# A helical minibinder on the surface of Ignicoccus dephospho-CoA kinase

Let's begin with the surface that the binder covered. On dephospho-CoA kinase from Ignicoccus, it ran from a hydrophobic patch near the C-terminus, across helices rich in charged side chains, and out to a loop with exposed backbone. A helical minibinder of 68 residues lay across it.

Here is the target sequence: MVKLIIVTTGLPGSGKGTFAKVAEQLKIPVIVMGDIVRSEVVRRGLDLTPENIRRVALQLREEEGSIAVAKRVAEKIRGLESCAVVIDGVRSLDEVEVFRKLGKVVIISIEAPFEVRLGRVLKRGRVDDVSEEELRKRDELEISLGIDKVMRNAEIVIENVSTLQDFVDKSKRLLSELLRTYCY

And here is the starting binder: GDEAEGLRAYQEKERAYGEVLYRKDLSNAEKIAEGRAIYRRAAADPRYAPYFDQPLRQLERLEAELRR

This is the structural model for those sequences.
Amino acid sequence: MVKLIIVTTGLPGSGKGTFAKVAEQLKIPVIVMGDIVRSEVVRRGLDLTPENIRRVALQLREEEGSIAVAKRVAEKIRGLESCAVVIDGVRSLDEVEVFRKLGKVVIISIEAPFEVRLGRVLKRGRVDDVSEEELRKRDELEISLGIDKVMRNAEIVIENVSTLQDFVDKSKRLLSELLRTYCY
Amino acid sequence: GDEAEGLRAYQEKERAYGEVLYRKDLSNAEKIAEGRAIYRRAAADPRYAPYFDQPLRQLERLEAELRR
Repeated sequence: MVKLIIVTTGLPGSGKGTFAKVAEQLKIPVIVMGDIVRSEVVRRGLDLTPENIRRVALQLREEEGSIAVAKRVAEKIRGLESCAVVIDGVRSLDEVEVFRKLGKVVIISIEAPFEVRLGRVLKRGRVDDVSEEELRKRDELEISLGIDKVMRNAEIVIENVSTLQDFVDKSKRLLSELLRTYCY
Repeated sequence: GDEAEGLRAYQEKERAYGEVLYRKDLSNAEKIAEGRAIYRRAAADPRYAPYFDQPLRQLERLEAELRR
């Protein structure tokens, strides 16, 4: 059923969400790893808060191992009638290996320097007054979860350092090339 | 272009819903309802409606999970 599994990775503010949205406009289904955790928070009868989302993510890892979320994503992949799927938010190579059992995995790292990512985060949110310190802490957390290993193993890197339109154009071109290569 | 404008509109609404999740005075049902209202209002503009299909479907999934 699914032949091509596109795994996206990157630090906060790099543009993964934009890449995912471009994929959706090209009619490629997107599965967001974090949505799996949010659904589990609700299933457990817990308040849908950032704290409980983090807590449940850790509980799932403790209870079922590092691939707890990936197993649930694998079930969703099996139910798809698409040639390709984008998996947004993969944080470990163990998760990637789950997906390799289902199809051809291509890891794409979406990258931007810290200063560029900081500028984006500050520009977007007055309510989310994210400081330089807060973004550094978010980077450190993601790295502690293993995202740096996934990024180092990426087959493709997209730099997101210019305009939004430039990144959209790069993303569309890359996704179209991948579809042509693996889906026709 | 229209693509960049639509993506900016989506990003603004995604952030607005993210702020709802920080509200400790809202139940899960209220957070889901507020998120749905945010995305539906934005989707009323047919130029941008396709950008909100996925988040609306995700809210439907959360609502279904809440009812189990």

The structures were modeled, so please take every effect on binding as a prediction rather than a measurement. Each variant was built on the current lead, meaning the best design up to that point, and every substitution was in the binder.

## The first helix and its neighbors

A4I/R15T/L21Y, compared with the starting design, was predicted to enhance affinity for the target. All three substitutions sat in the binder's first helix. Alanine at position 4 had touched target L164, and the larger isoleucine reached Q165 as well. Threonine at 15 gave up the arginine's hydrogen bond to the backbone of target R124 and found no lasting partner. Tyrosine at 21 kept the leucine's contact with target L48 and added R38, P50 and I53.

Fuller packing may have outweighed the lost hydrogen bond, but this variant alone could not tell us which substitution helped. All three went forward into the current lead.

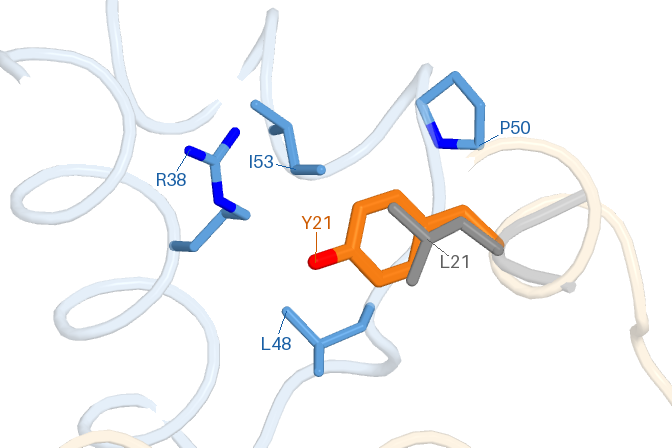
Binder substitution L21Y, with the old side chain in gray, the new one in orange, and target R38, L48, P50 and I53 in blue. Here and below, any dashes link polar atoms that lie close in one sampled model; some don't hold up in repeat predictions, and the text doesn't count them.

Between the current lead and the Q11W/Q54E/E65D variant, the better predicted binder was the lead. In the first helix, tryptophan at 11 kept a hydrogen bond to target T18 and also touched G17. In the third, glutamate at 54 still lay against target E24, while aspartate at 65 stayed on target V42 and R43, adding a salt bridge to R43 and a hydrogen bond to S39. Elsewhere, binder R8 lost target L164, binder Y21 lost target P50, and binder R68 came close to the positive target R43. Those costs, along with an acid beside target E24, may have outweighed the gains.

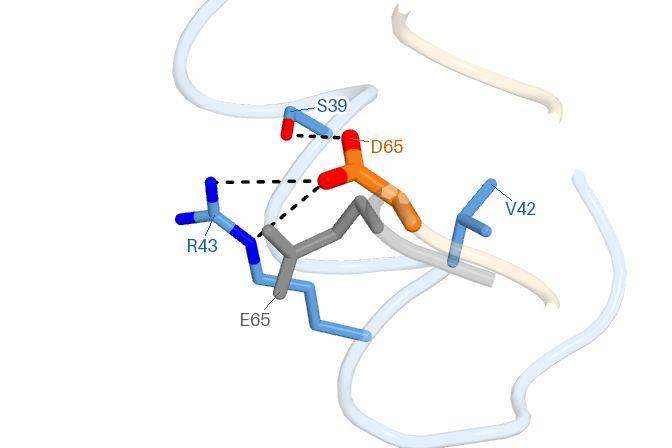
Binder substitution E65D beside target S39, V42 and R43.

Introduced into the current lead, Y10F/Q11M/E65R was a large setback for predicted binding. Binder Y10 had rested on target K21, binder Q11 had hydrogen-bonded to target T18, and binder E65 had lain against target V42 and R43. The variant could not be placed reliably, so its new contacts were unknown. Removing polar groups from the first helix or bringing a positive charge toward target R43 could each have hurt.

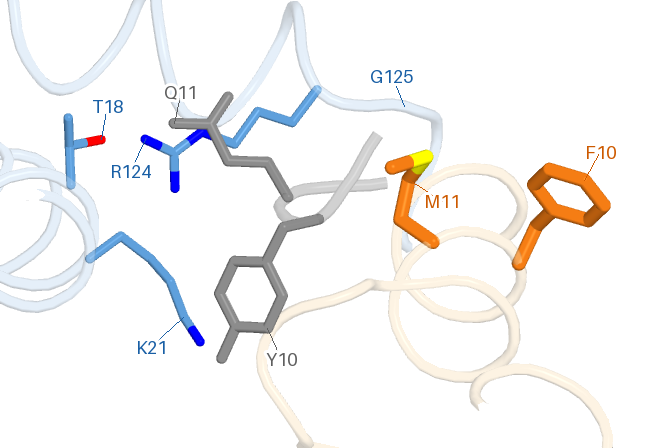
Binder substitutions Q11M and Y10F, overlaid on the earlier design's pose, with target T18, K21, R124 and G125.

R8I, on its own, was predicted to reduce affinity sharply relative to the current lead. This first-helix arginine had leaned on target L164. You might expect isoleucine to suit a leucine neighbor, yet no dependable binding arrangement emerged. Perhaps the arginine's reach or charge mattered, though the contacts did not settle it.

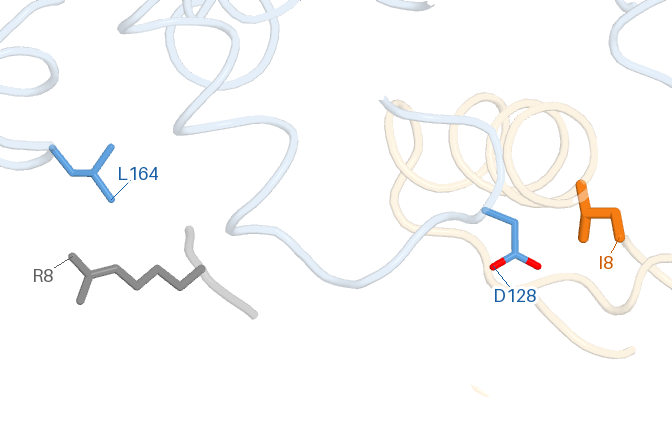
Binder substitution R8I, overlaid on the earlier design's pose, with target D128 and L164.

## The target's loop and acidic patch

Of the current lead and the Y21L variant, the one expected to bind better was the variant. Restoring leucine in the first helix kept contact with target L48 and P50 and gave up R38 and I53. Meanwhile, binder Q54 gained a hydrogen bond to target D35, and binder L62 lost its contact with target V42.

Notice that the tyrosine had touched more of the target and still fared worse. Leucine may have let the whole binder settle more comfortably. This variant became the current lead, carrying only A4I/R15T relative to the start.

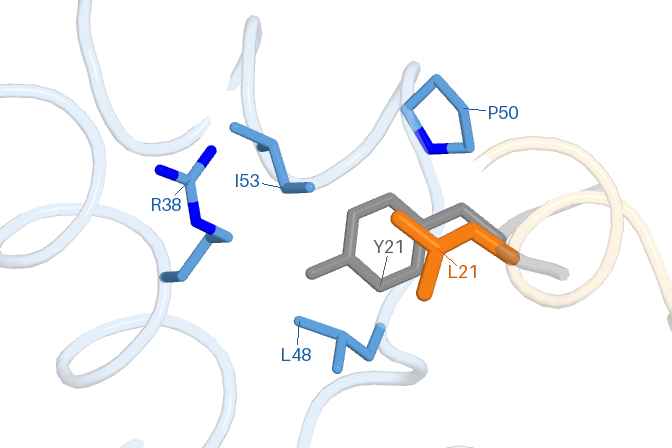
Binder substitution Y21L among target R38, L48, P50 and I53.

In that new lead, Q54D was a setback for modeled binding. The third-helix glutamine had packed against target E24 and hydrogen-bonded to target D35. Aspartate lost that bond and put a negative charge beside target E24, making repulsion a plausible explanation.

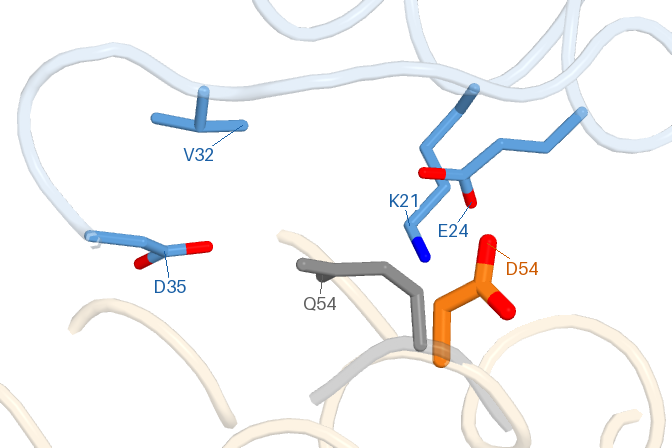
Binder substitution Q54D with target K21, E24, V32 and D35.

## The two ends of the interface

L66F, compared with the current lead, was predicted to weaken affinity greatly. Near the end of the binder's third helix, leucine and phenylalanine both sat against target V42, so the contacts did not explain the drop. The rigid ring may simply have fitted that small hydrophobic spot less well.

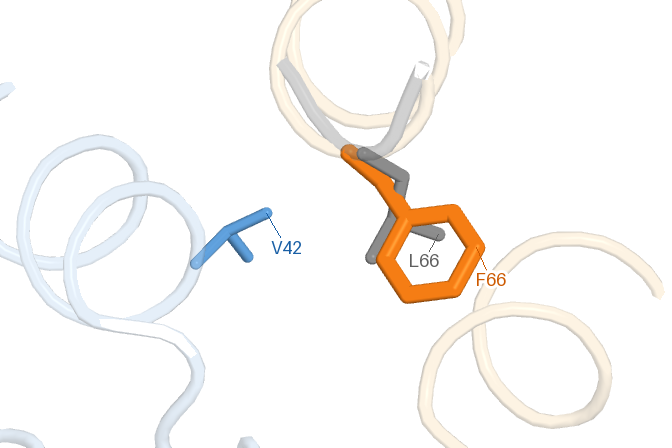
Binder substitution L66F next to target V42.

Between the current lead and E3D/Y10Q/Q11L, the better computed binder was the lead, by a wide margin. Along the lead's first helix, E3 had formed a salt bridge with target K172, and Y10 had covered target K21. Binder Q11 by then hydrogen-bonded to both target T18 and R124. The variant gave no trustworthy complex to inspect. A shorter acid, a missing aromatic ring and a side chain unable to hydrogen-bond were all possible causes.

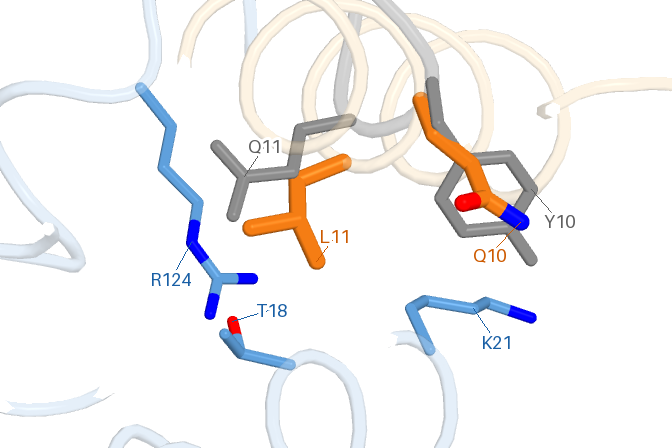
Binder substitutions Q11L and Y10Q with target T18, K21 and R124.

## Around the second and third helices

Introducing K31L/Q58L/E65F dealt predicted binding a severe setback against the current lead. In the binder's second helix, K31 had hydrogen-bonded to the backbone of target L48. In the third, Q58 had done the same with target D35, and E65 had rested on target V42 and R43. The variant's position on the target was uncertain. None of its hydrophobic replacements could supply those side-chain hydrogen bonds, which may have contributed.

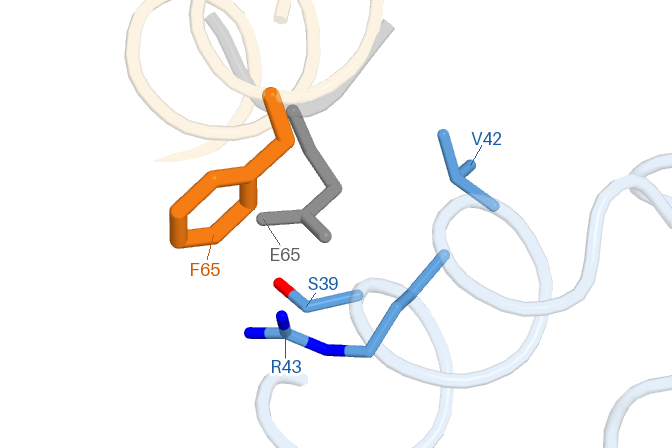
Binder substitution E65F, overlaid on the earlier design's pose, with target S39, V42 and R43.

R61A was predicted to preserve the current lead's affinity, more or less. The third-helix arginine had sat near target K76, another positive charge, whereas alanine made no persistent contact. Relieving that apparent repulsion brought no clear gain, perhaps because both long side chains could already bend away. The lead kept its arginine.

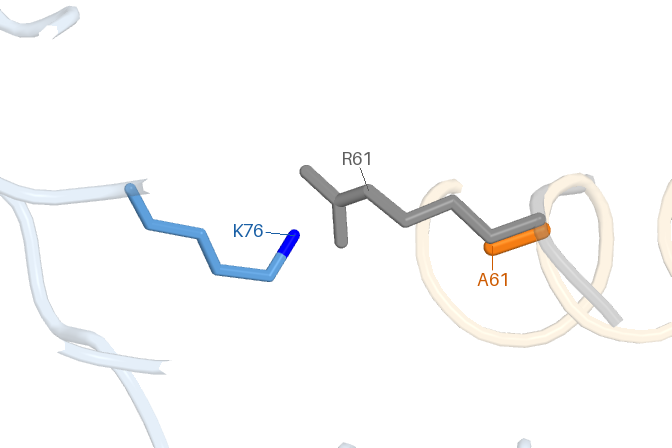
Binder substitution R61A near target K76.

Of the current lead and Q54M, neither was clearly the better binder in the predictions, so glutamine stayed. Methionine maintained the packing against target E24 without the hydrogen bond to D35. That suggested the bond was dispensable, and that aspartate at binder position 54 had suffered from its charge or short reach. The earlier glutamate variant fitted the charge explanation too, although it carried other substitutions.

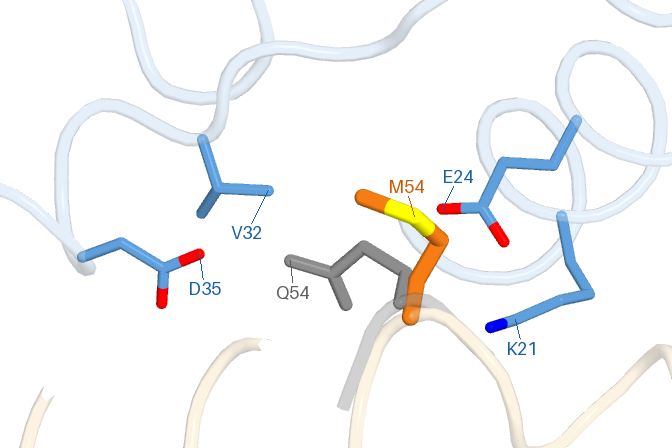
Binder substitution Q54M with target K21, E24, V32 and D35.

## The binder's tail and the wider contact face

Placed in the current lead, Y17W/L66A/R68Q was a step backward for predicted binding. Tyrosine at 17, in the first helix, had only grazed target L48, and tryptophan found no stable contact. Alanine at 66 scarcely reached target V42, while glutamine at the binder's tail gained a hydrogen bond to the backbone of target R43. Binder Q54 also lost its bond to target D35, and binder E65 its packing on target R43, though binder E19 picked up target V127. Thinner packing around target V42 and R43 was a reasonable suspect, but no substitution was isolated.

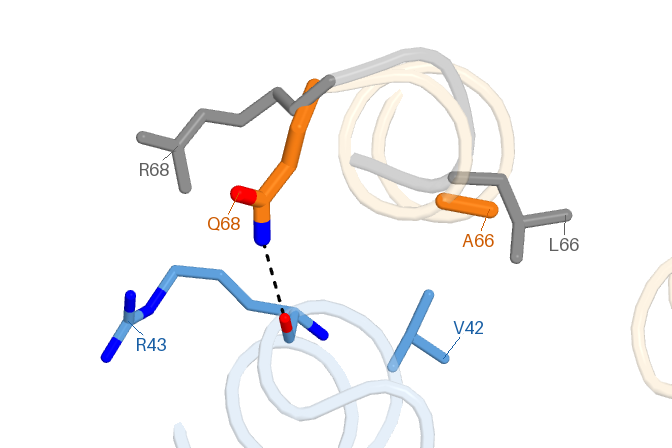
Binder substitutions L66A and R68Q beside target V42 and R43.

K31V, relative to the current lead, was predicted to cut affinity steeply. Lysine had reached from the second helix to hydrogen-bond with the backbone of target L48. Valine merely brushed that residue, and binder L21 slipped off target P50. The lysine may therefore have anchored this end of the interface, although valine's poor fit in helices could also have mattered.

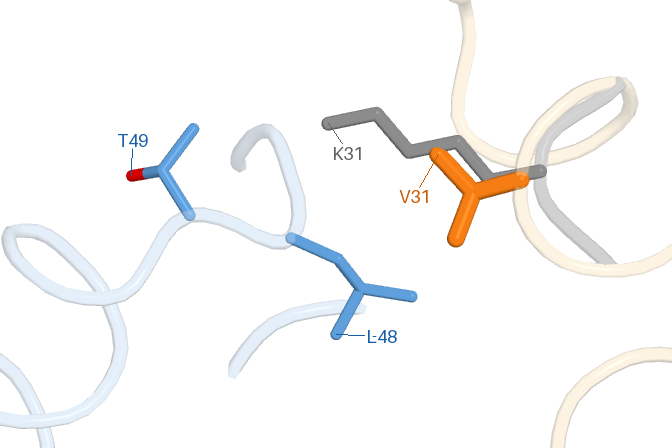
Binder substitution K31V beside target L48 and T49.

Between the current lead and R68K, neither came out ahead in modeled binding. Both arginine and lysine left the binder's terminal residue without a regular partner on the target, and both carried a positive charge. The lead stayed as it was.

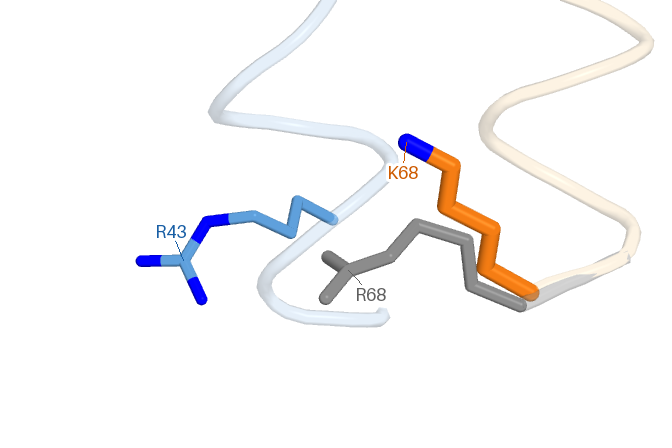
Binder substitution R68K with target R43.

Introduced into the current lead, Y10F/Q58L/E65A was a major setback for expected binding. Phenylalanine at 10 still lay on target K21. Leucine at 58 still touched target D35 but lost the hydrogen bond to its backbone, and alanine at 65 kept target V42 but lost R43. Binder L21 also came away from target P50. Much of the packing survived, which pointed toward the missing polar groups without singling out any one.

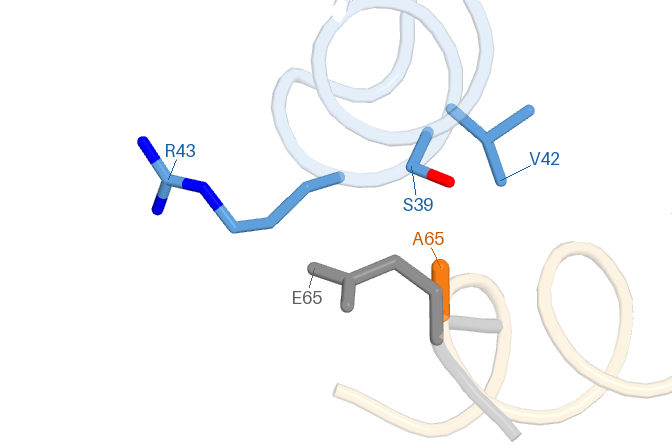
Binder substitution E65A with target S39, V42 and R43.

## The whole interface

The best design overall was the one produced by Y21L: GDEIEGLRAYQEKETAYGEVLYRKDLSNAEKIAEGRAIYRRAAADPRYAPYFDQPLRQLERLEAELRR

It differed from the start only by A4I/R15T, had a confidently modeled interface, and was predicted to bind better. Its I4 lay against target L164, Q165 and V168, an appealing explanation, but the two substitutions were never tested apart.

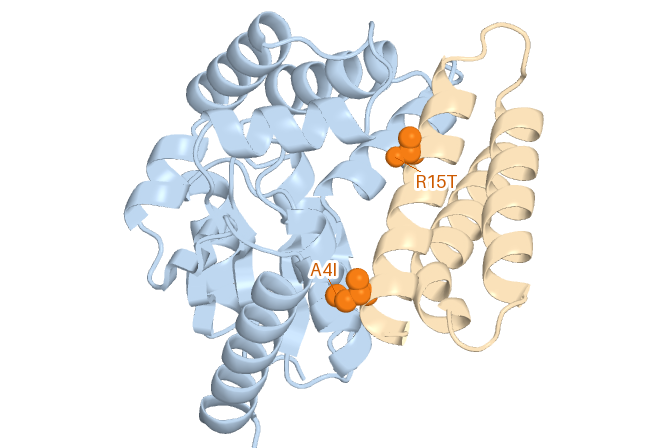
The final complex, with the target in pale blue, the binder in pale orange, and the A4I and R15T side chains as orange spheres.

So what did this target want from a binder? The predictions favored aliphatic side chains on its hydrophobic spots: isoleucine at binder position 4 by target L164, leucine at 21 on target L48 and P50, and leucine at 66 on target V42. They also strongly favored keeping the long, basic binder residues R8, against target L164, and K31, bonded to the backbone of target L48.

With less certainty, because the evidence came from combined substitutions, they favored retaining binder E3 opposite target K172, Y10 on target K21, hydrogen-bonding glutamines at 11 and 58, and E65 beside target R43. Binder position 54 accepted a long, neutral glutamine or methionine, while 61 tolerated alanine and 68 lysine. The predictions argued against aromatic rings at binder positions 21 and 66, beta-branched hydrophobic residues at 8 and 31, an acid at 54, and stripping several polar groups from the interface at once.